Shaping a minibinder against a PadR-family regulator

A tyrosine on a helix, with a proline beside it and another a turn away, marks this site on a bacterial PadR N-terminal domain-containing protein. Nearby lie a second helix and strands rich in lysine and arginine. All structures and binding outcomes here are model predictions, and experiments might show something different.

Target: MIRDIFLGFIRVHLLYHASKEAIFGLDMIRELERHGYQLSPGTLYPILHKLESEGYLTSEKRVFSGKVRKYYRTSDSGNEALKMATIQVVELIREIGIN

Starting binder, 73 residues: ELNFSREELLKVVLEFFYYQYGADEEELELIRKMSKREIENFMRLMREEMKEFLRKRGYLDILEELEEEEEEQ

In silico complex, binder last:
């Protein structure tokens, strides 16, 4: 149950950051650590994979230092999902009484 | 449960991250810390991509075991 709640927060974080710039998985591990989430690549990459399969992320491969890397960006439908999730987060905060 | 050692499965997952995702050395170091259970869960969550990778790389014994596990569910 708590894991499912945090999974939802992690998905929103990923959609937000990938909406601002193309993100490589290691960058996201480091960013999520700043927000208190300790994720391994073995946990993070399946989350990214599922967001892509659901159409919320797109990916592309780029050559960097002779190595192919997979970068993610938030799709148009992902941005819509992010907007809707943001509305629901605001509603939840107001209901719980946190200002 | 896959009937392979942690070290055997880890080698496959390291290759998977390197070739499919372009993991750098720092990221591979984090992957090396995964337990056998974590590795197996990762392979199951990424099942379809993992099966394609195992086939391409010739890990046919691991591929067969992963497919048999799927049928038992």
């Amino acid at each position: 149950m708590i894991r499912d709640i945090f999974l939802g927060f992690i998905r929103v974080h990923l959609l937000y950051h990938a909406s601002k710039e193309a993100i490589f998985g290691l960058d996201m591990i480091r960013e999520l650590e700043r927000h208190g989430y300790q994720l391994s690549p073995g946990t993070l990459y399946p989350i990214l994979h599922k967001l892509e399969s659901e159409g919320y992320l797109t990916s592309e491969k780029r050559v960097f230092s002779g190595k192919v890397r997979k970068y993610y960006r938030t799709s148009d439908s992902g941005n819509e999902a992010l907007k809707m999730a943001t509305i629901q987060v605001v509603e939840l905060i107001r209901e719980i009484g946190i200002n | 449960e896959l009937n392979f050692s942690r070290e055997e499965l880890l080698k496959v997952v390291l290759e998977f991250f390197y070739y499919q995702y372009g993991a750098d050395e720092e990221e591979l170091e984090l992957i090396r810390k995964m337990s056998k259970r974590e590795i197996e869960n990762f392979m199951r969550l990424m099942r379809e991509e993992m099966k394609e990778f195992l086939r391409k790389r010739g890990y046919l014994d691991i591929l067969e075991e992963l497919e048999e596990e799927e049928e038992e569910q």

The first design makes the change Glu27→Leu. The binder's Glu27 lies against the target's Phe24, Leu26 and Tyr45, and hydrogen-bonds to that tyrosine. Of the two, the starting binder and the variant, the better predicted binder is the starting one, by far. The variant has no reliable docked position. Leucine cannot make the hydrogen bond, which may matter in this setting.

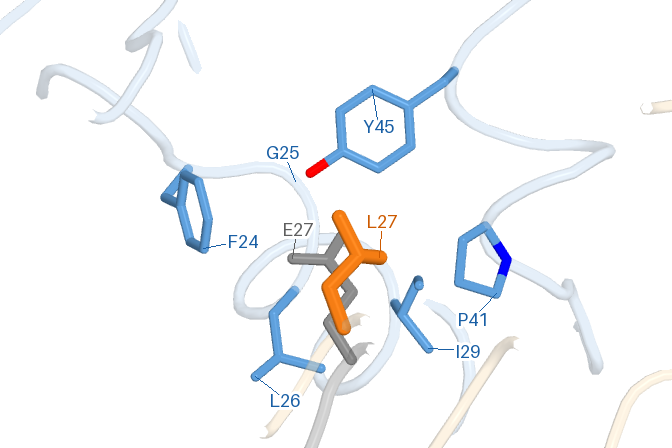
Glu27→Leu laid onto the earlier pose near target Leu26 and Tyr45, with the old side chain gray, the new one orange and the target blue. Only one of the repeated predictions is pictured each time, with dashes for its possible hydrogen bonds; some don't hold up in repeat predictions, and the text doesn't count them.

Next come Glu26→Phe and Glu27→Asp together. The binder's Glu26 touches target Leu26 and forms a salt bridge with target Arg30, while Glu27 holds Tyr45. The pair yields a binder predicted to grip less firmly than the starting one. Its placement is uncertain. Phenylalanine gives up the charge and aspartate shortens the reach, and either could be responsible.

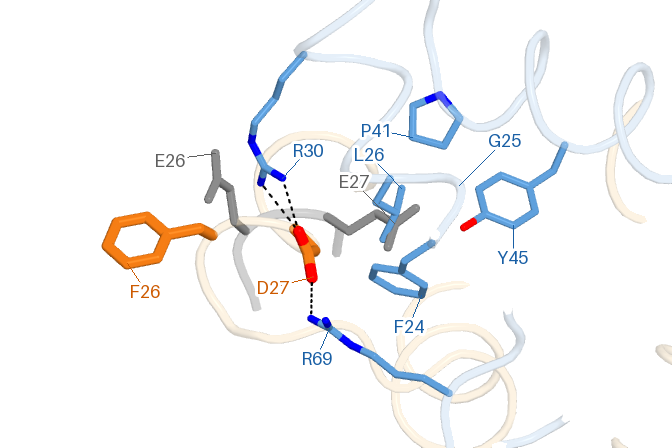
Glu26→Phe and Glu27→Asp near target Leu26, Arg30 and Tyr45.

Another design combines Ala23→Asn, Glu27→Tyr and Met34→Val. Besides Glu27's contacts, this involves Ala23's backbone hydrogen bond to target Lys67 and Met34's contact with target Gly42. My read of the prediction is a large loss in affinity. No convincing complex emerges. Tyrosine may be too bulky at 27, but the changes cannot be separated.

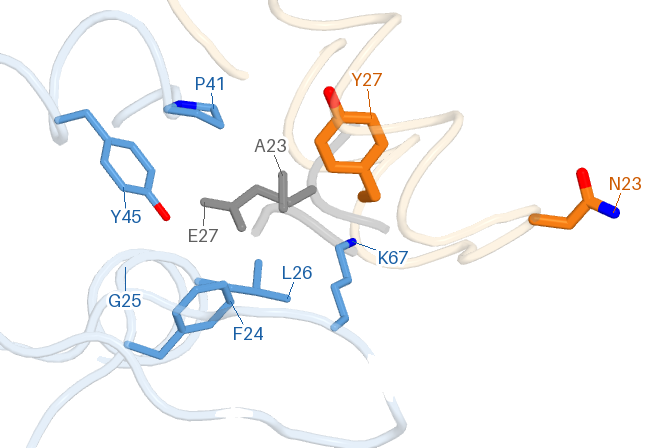
Glu27→Tyr and Ala23→Asn laid onto the earlier pose near target Tyr45 and Lys67.

Glu27→Lys reverses the charge that faces target Tyr45. Between this and the starting binder, the prediction strongly favors the starting one. The variant finds no dependable pose. Lysine cannot accept a hydrogen bond, and a positive charge probably suits this basic surface poorly.

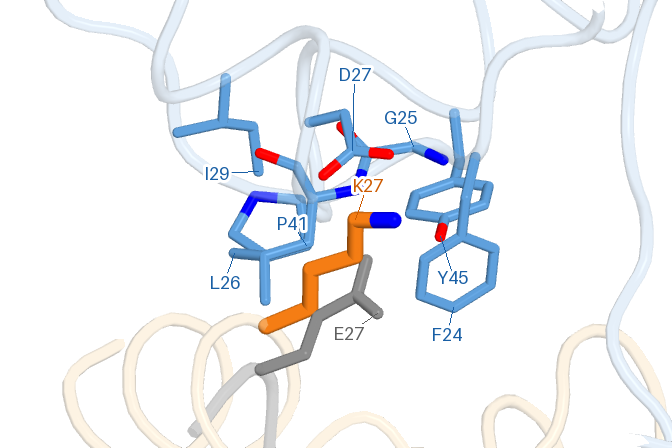
Glu27→Lys laid onto the earlier pose near target Phe24, Leu26 and Tyr45.

Leu30→Glu and Met34→Asn replace binder side chains resting on target Pro41 and Gly42, respectively. The result is expected to grip far less firmly than the starting binder, and cannot be placed with confidence. Proline and glycine offer polar side chains little to pair with, so I suspect this patch prefers a greasy cover.

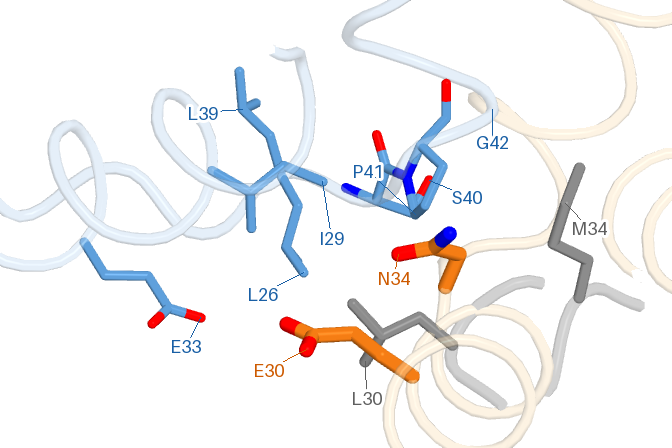
Leu30→Glu and Met34→Asn laid onto the earlier pose near target Pro41 and Gly42.

Tyr18→Lys comes with Glu49→Ala. The binder's Tyr18 leans on target Lys67, and its Glu49 hydrogen-bonds to target His49. I read this as a large predicted loss, again without a trustworthy pose. Setting one lysine beside another could be repulsive, though the alanine may contribute too.

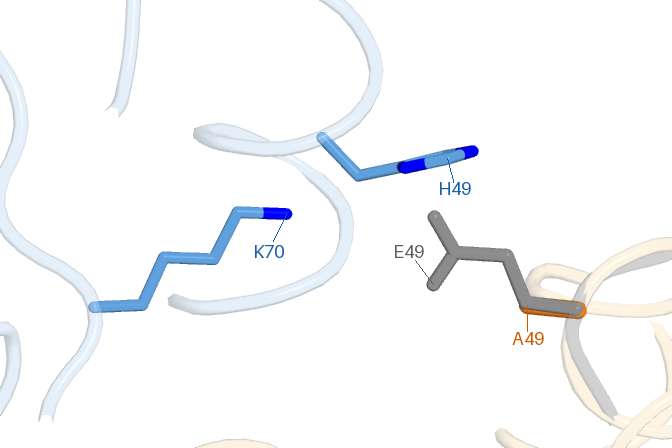
Glu49→Ala laid onto the earlier pose near target His49 and Lys70.

The next design carries Leu45→Glu, Glu49→Pro and Glu65→Val. In the binder's third helix, Leu45 touches target Pro46 and Glu49 bonds to His49, while Glu65, in the fourth, has no lasting target contact. Of this variant and the starting binder, the better predicted binder is the variant, which becomes the best design so far with all three changes. Glu45 still touches Pro46, Pro49 now rests against His49, and Val65 stays clear. The hydrogen bond to His49 is apparently dispensable, but these contacts do not explain the gain.

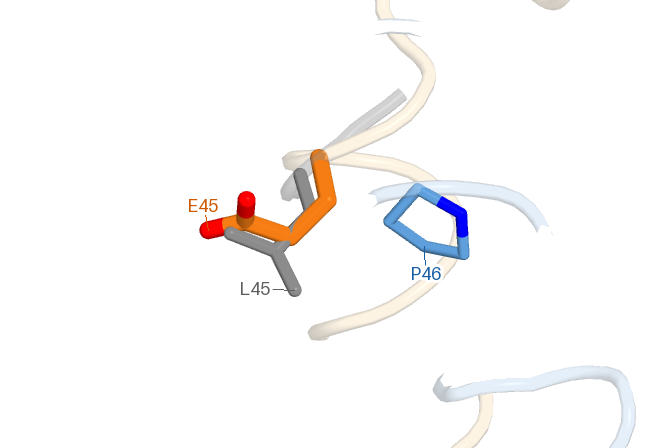
Leu45→Glu beside target Pro46.

On that background come Phe17→Met and Gln20→Asp, in the binder's first helix. Phe17 covers target Pro41 and Tyr45, and Gln20 only grazes Val68 and Lys70. The pair yields a binder predicted to grip more firmly, and both changes are carried forward. Met17 keeps only the Tyr45 contact, and Asp20 brushes target Lys61 and Lys70. Hydrogen bonds from the binder's Gly22 backbone to Arg69 and from Glu27 to the target's Leu26 backbone disappear. A flexible methionine or an acid near the lysines might help, but neither is tested alone.

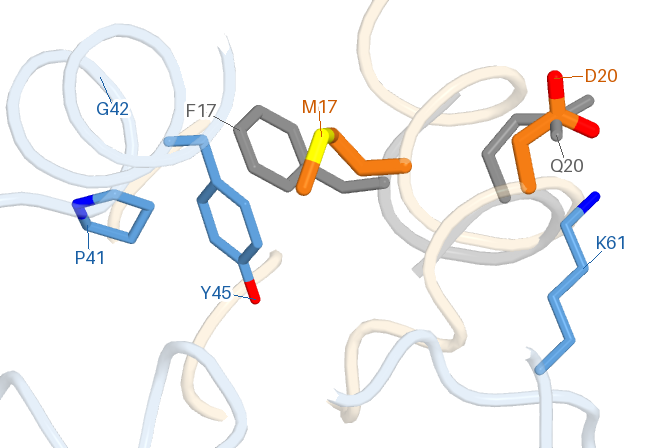
Phe17→Met and Gln20→Asp with target Pro41, Tyr45 and Lys61.

Tyr19→Lys alters a first-helix residue with no steady hold on the target. My read is probably no real difference in predicted affinity, so Tyr19 stays. The lysine makes no lasting contact either, and although Glu27 regains its bond to the target's Leu26 backbone, no benefit shows.

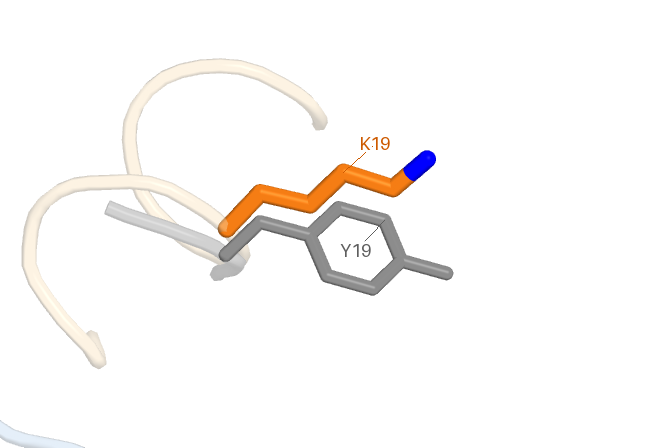
Tyr19→Lys, with no target residue close enough to draw.

Arg6→Tyr, early in the same helix, also replaces a residue that stays off the target. Between this and the best design so far, neither is the better predicted binder, and Arg6 is kept. The tyrosine is likewise out of contact, which presumably explains the indifference.

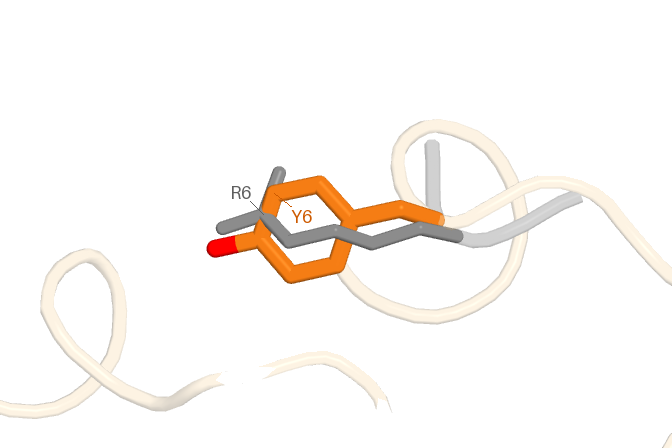
Arg6→Tyr, with no target residue near enough to show.

Glu27→Leu returns, now with Arg37→Glu. In this background Glu27 touches target Leu26, Pro41 and Tyr45 and bonds to the tyrosine, while the binder's Arg37 has no regular partner on the target. The variant is predicted to grip about as firmly as the best design so far, and is not adopted. Leu27 lies against Pro41 and Tyr45 without the hydrogen bond, and Glu37 stays clear. So that bond is not always essential. The improved background or the charge swap at 37 may compensate.

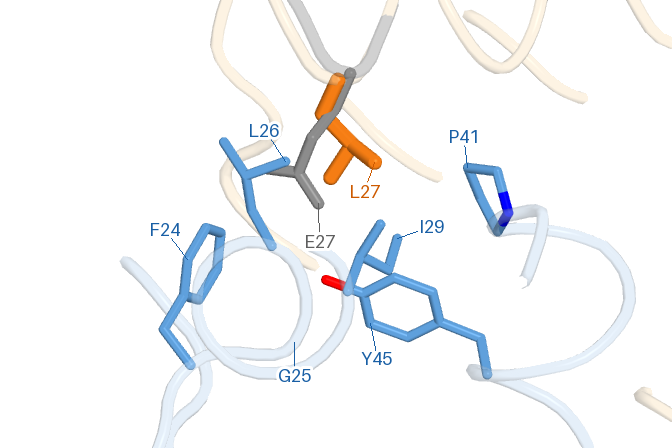
Glu27→Leu near target Leu26, Pro41 and Tyr45.

Glu45→Val changes the binder residue lying on target Pro46. I read the prediction as a large loss against the best design so far. Valine touches both Pro46 and target Lys50, but the binder's Met46 loses contact with Tyr45. Unlike leucine or glutamate, valine branches close to the backbone, which may unsettle the helix, and it also removes a negative charge near Lys50.

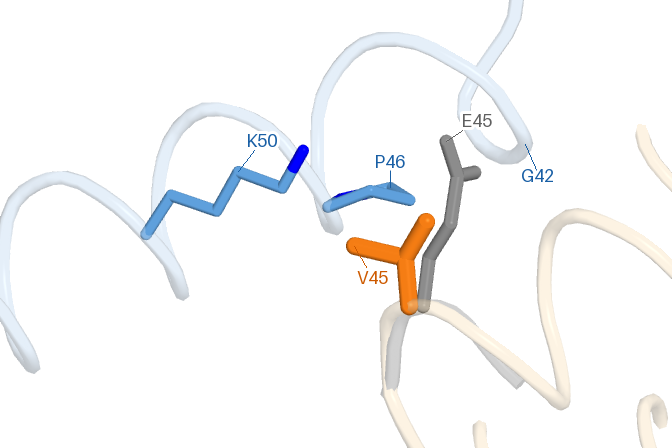
Glu45→Val near target Pro46 and Lys50.

Met17→Asp replaces a binder side chain lying against target Tyr45. Of the two, the best design so far is much the better predicted binder, and the variant has no credible pose. Phenylalanine and methionine can both cover an aromatic ring, whereas a short, charged aspartate probably cannot.

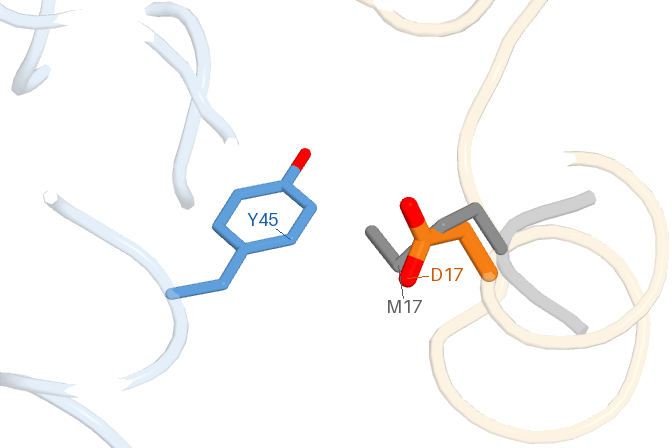
Met17→Asp beside target Tyr45.

Tyr21→Gln is paired with Gly22→Glu. The binder's Tyr21 touches target Tyr45 and Lys70, and Gly22, in the following loop, shares a backbone hydrogen bond with Val68. This yields a binder expected to grip far less firmly than the best design so far. Gln21 leaves Tyr45 to touch Val68 and bond to the Lys70 backbone. Glu22 touches Lys67 and bonds to the Val68 backbone, and Asp20 gains a salt bridge with Lys61. However, the binder's Ala23, Glu27 and Met46 lose contacts with Lys67, Leu26 and Tyr45, respectively. The new polar links seem not to repay the lost packing, though either change could be the cause.

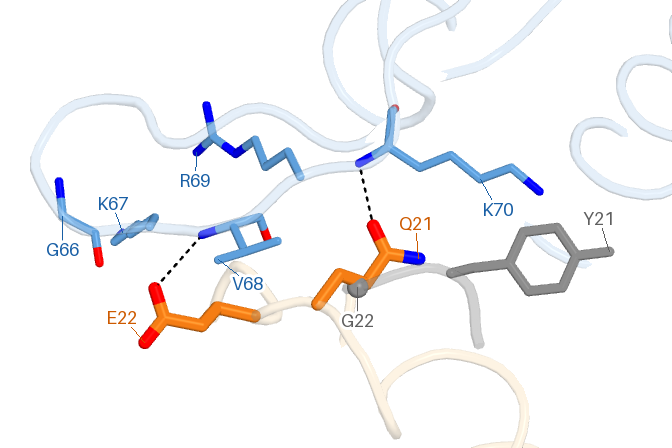
Tyr21→Gln and Gly22→Glu near target Lys67, Val68 and Lys70, with the old binder laid onto the new pose.

Glu27→Thr shortens the side chain that reaches target Leu26, Pro41 and Tyr45. My read is a predicted loss in affinity, so Glu27 stays. Threonine touches only Pro41. Since leucine still reaches Tyr45 and is tolerated alongside Glu37, reach may matter here as well as hydrogen bonding.

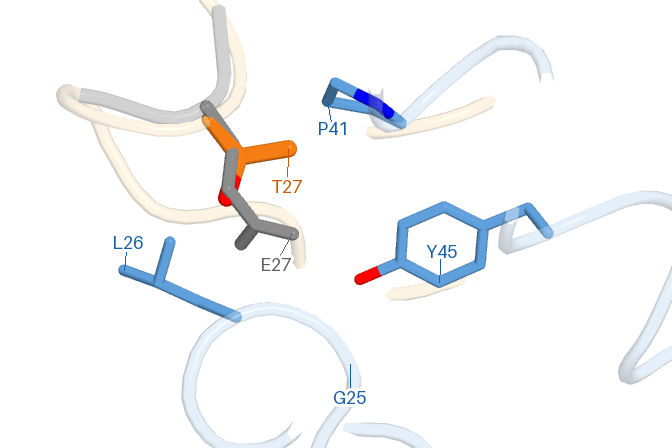
Glu27→Thr near target Leu26, Pro41 and Tyr45.

Tyr21→Phe removes the hydroxyl from the binder ring touching target Tyr45 and Lys70. Neither this nor the best design so far is clearly the better predicted binder, and the tyrosine is retained. Phenylalanine keeps the same contacts, suggesting that the ring does the work.

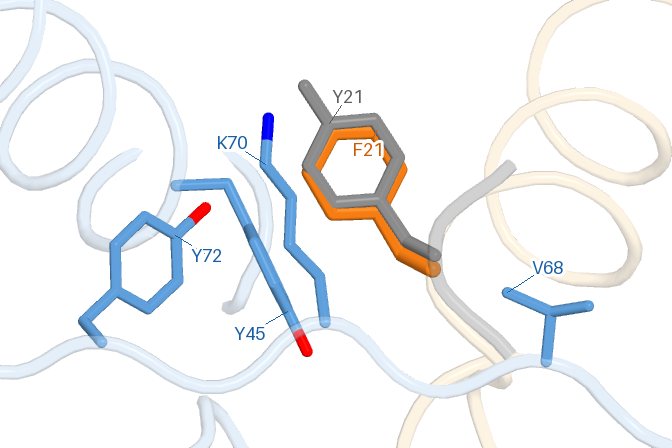
Tyr21→Phe near target Tyr45 and Lys70.

Gly22→Met adds a side chain where the binder's loop meets target Val68 through backbone alone. It yields a binder predicted to grip more firmly than the best design so far, and is kept. Met22 spreads across target Lys61, Val68, Arg69 and Lys70. The backbone bonds from position 22 to Val68 and from Ala23 to Lys67 go, while Glu27 regains its bond to the Leu26 backbone. Methionine probably gains by covering the valine and the hydrocarbon stems of the basic residues.

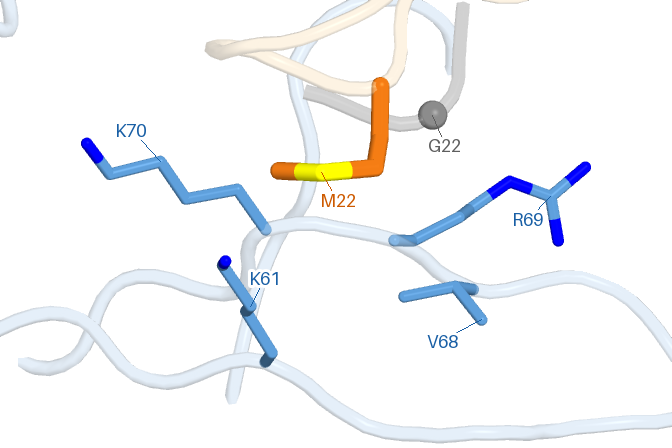
Gly22→Met against target Lys61, Val68, Arg69 and Lys70.

This is the best design overall, carrying Phe17→Met, Gln20→Asp, Gly22→Met, Leu45→Glu, Glu49→Pro and Glu65→Val. It is predicted to bind far better than the start, with a confidently modelled interface.

Final binder: ELNFSREELLKVVLEFMYYDYMADEEELELIRKMSKREIENFMREMREPMKEFLRKRGYLDILEVLEEEEEEQ

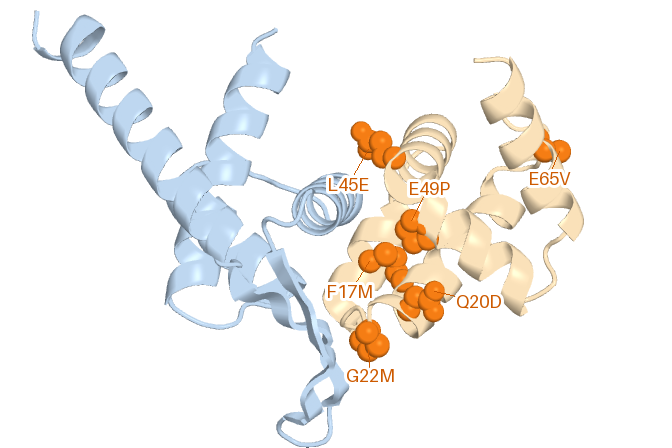
The final complex, target pale blue and binder pale orange, with side chains that differ from the start as orange spheres.

The predictions favor a binder that surrounds the target's Tyr45, with methionine or perhaps phenylalanine at binder position 17, an aromatic ring at 21 and glutamate at 27, where leucine is tolerated in only one setting. They favor methionine at 22 against the strands, and nonpolar residues at 30 and 34 over target Pro41 and Gly42. Over target Pro46 and His49, the preferred design has glutamate at 45 and proline at 49, alongside the untested Phe42 and Met46. It also keeps Asp24 paired with target Lys67 and Arg69, and Glu26 with Arg30, though neither acid is tested alone. The predictions argue against aspartate at 17, lysine or threonine at 27 and valine at 45, and more tentatively against trading nonpolar packing for polar contacts.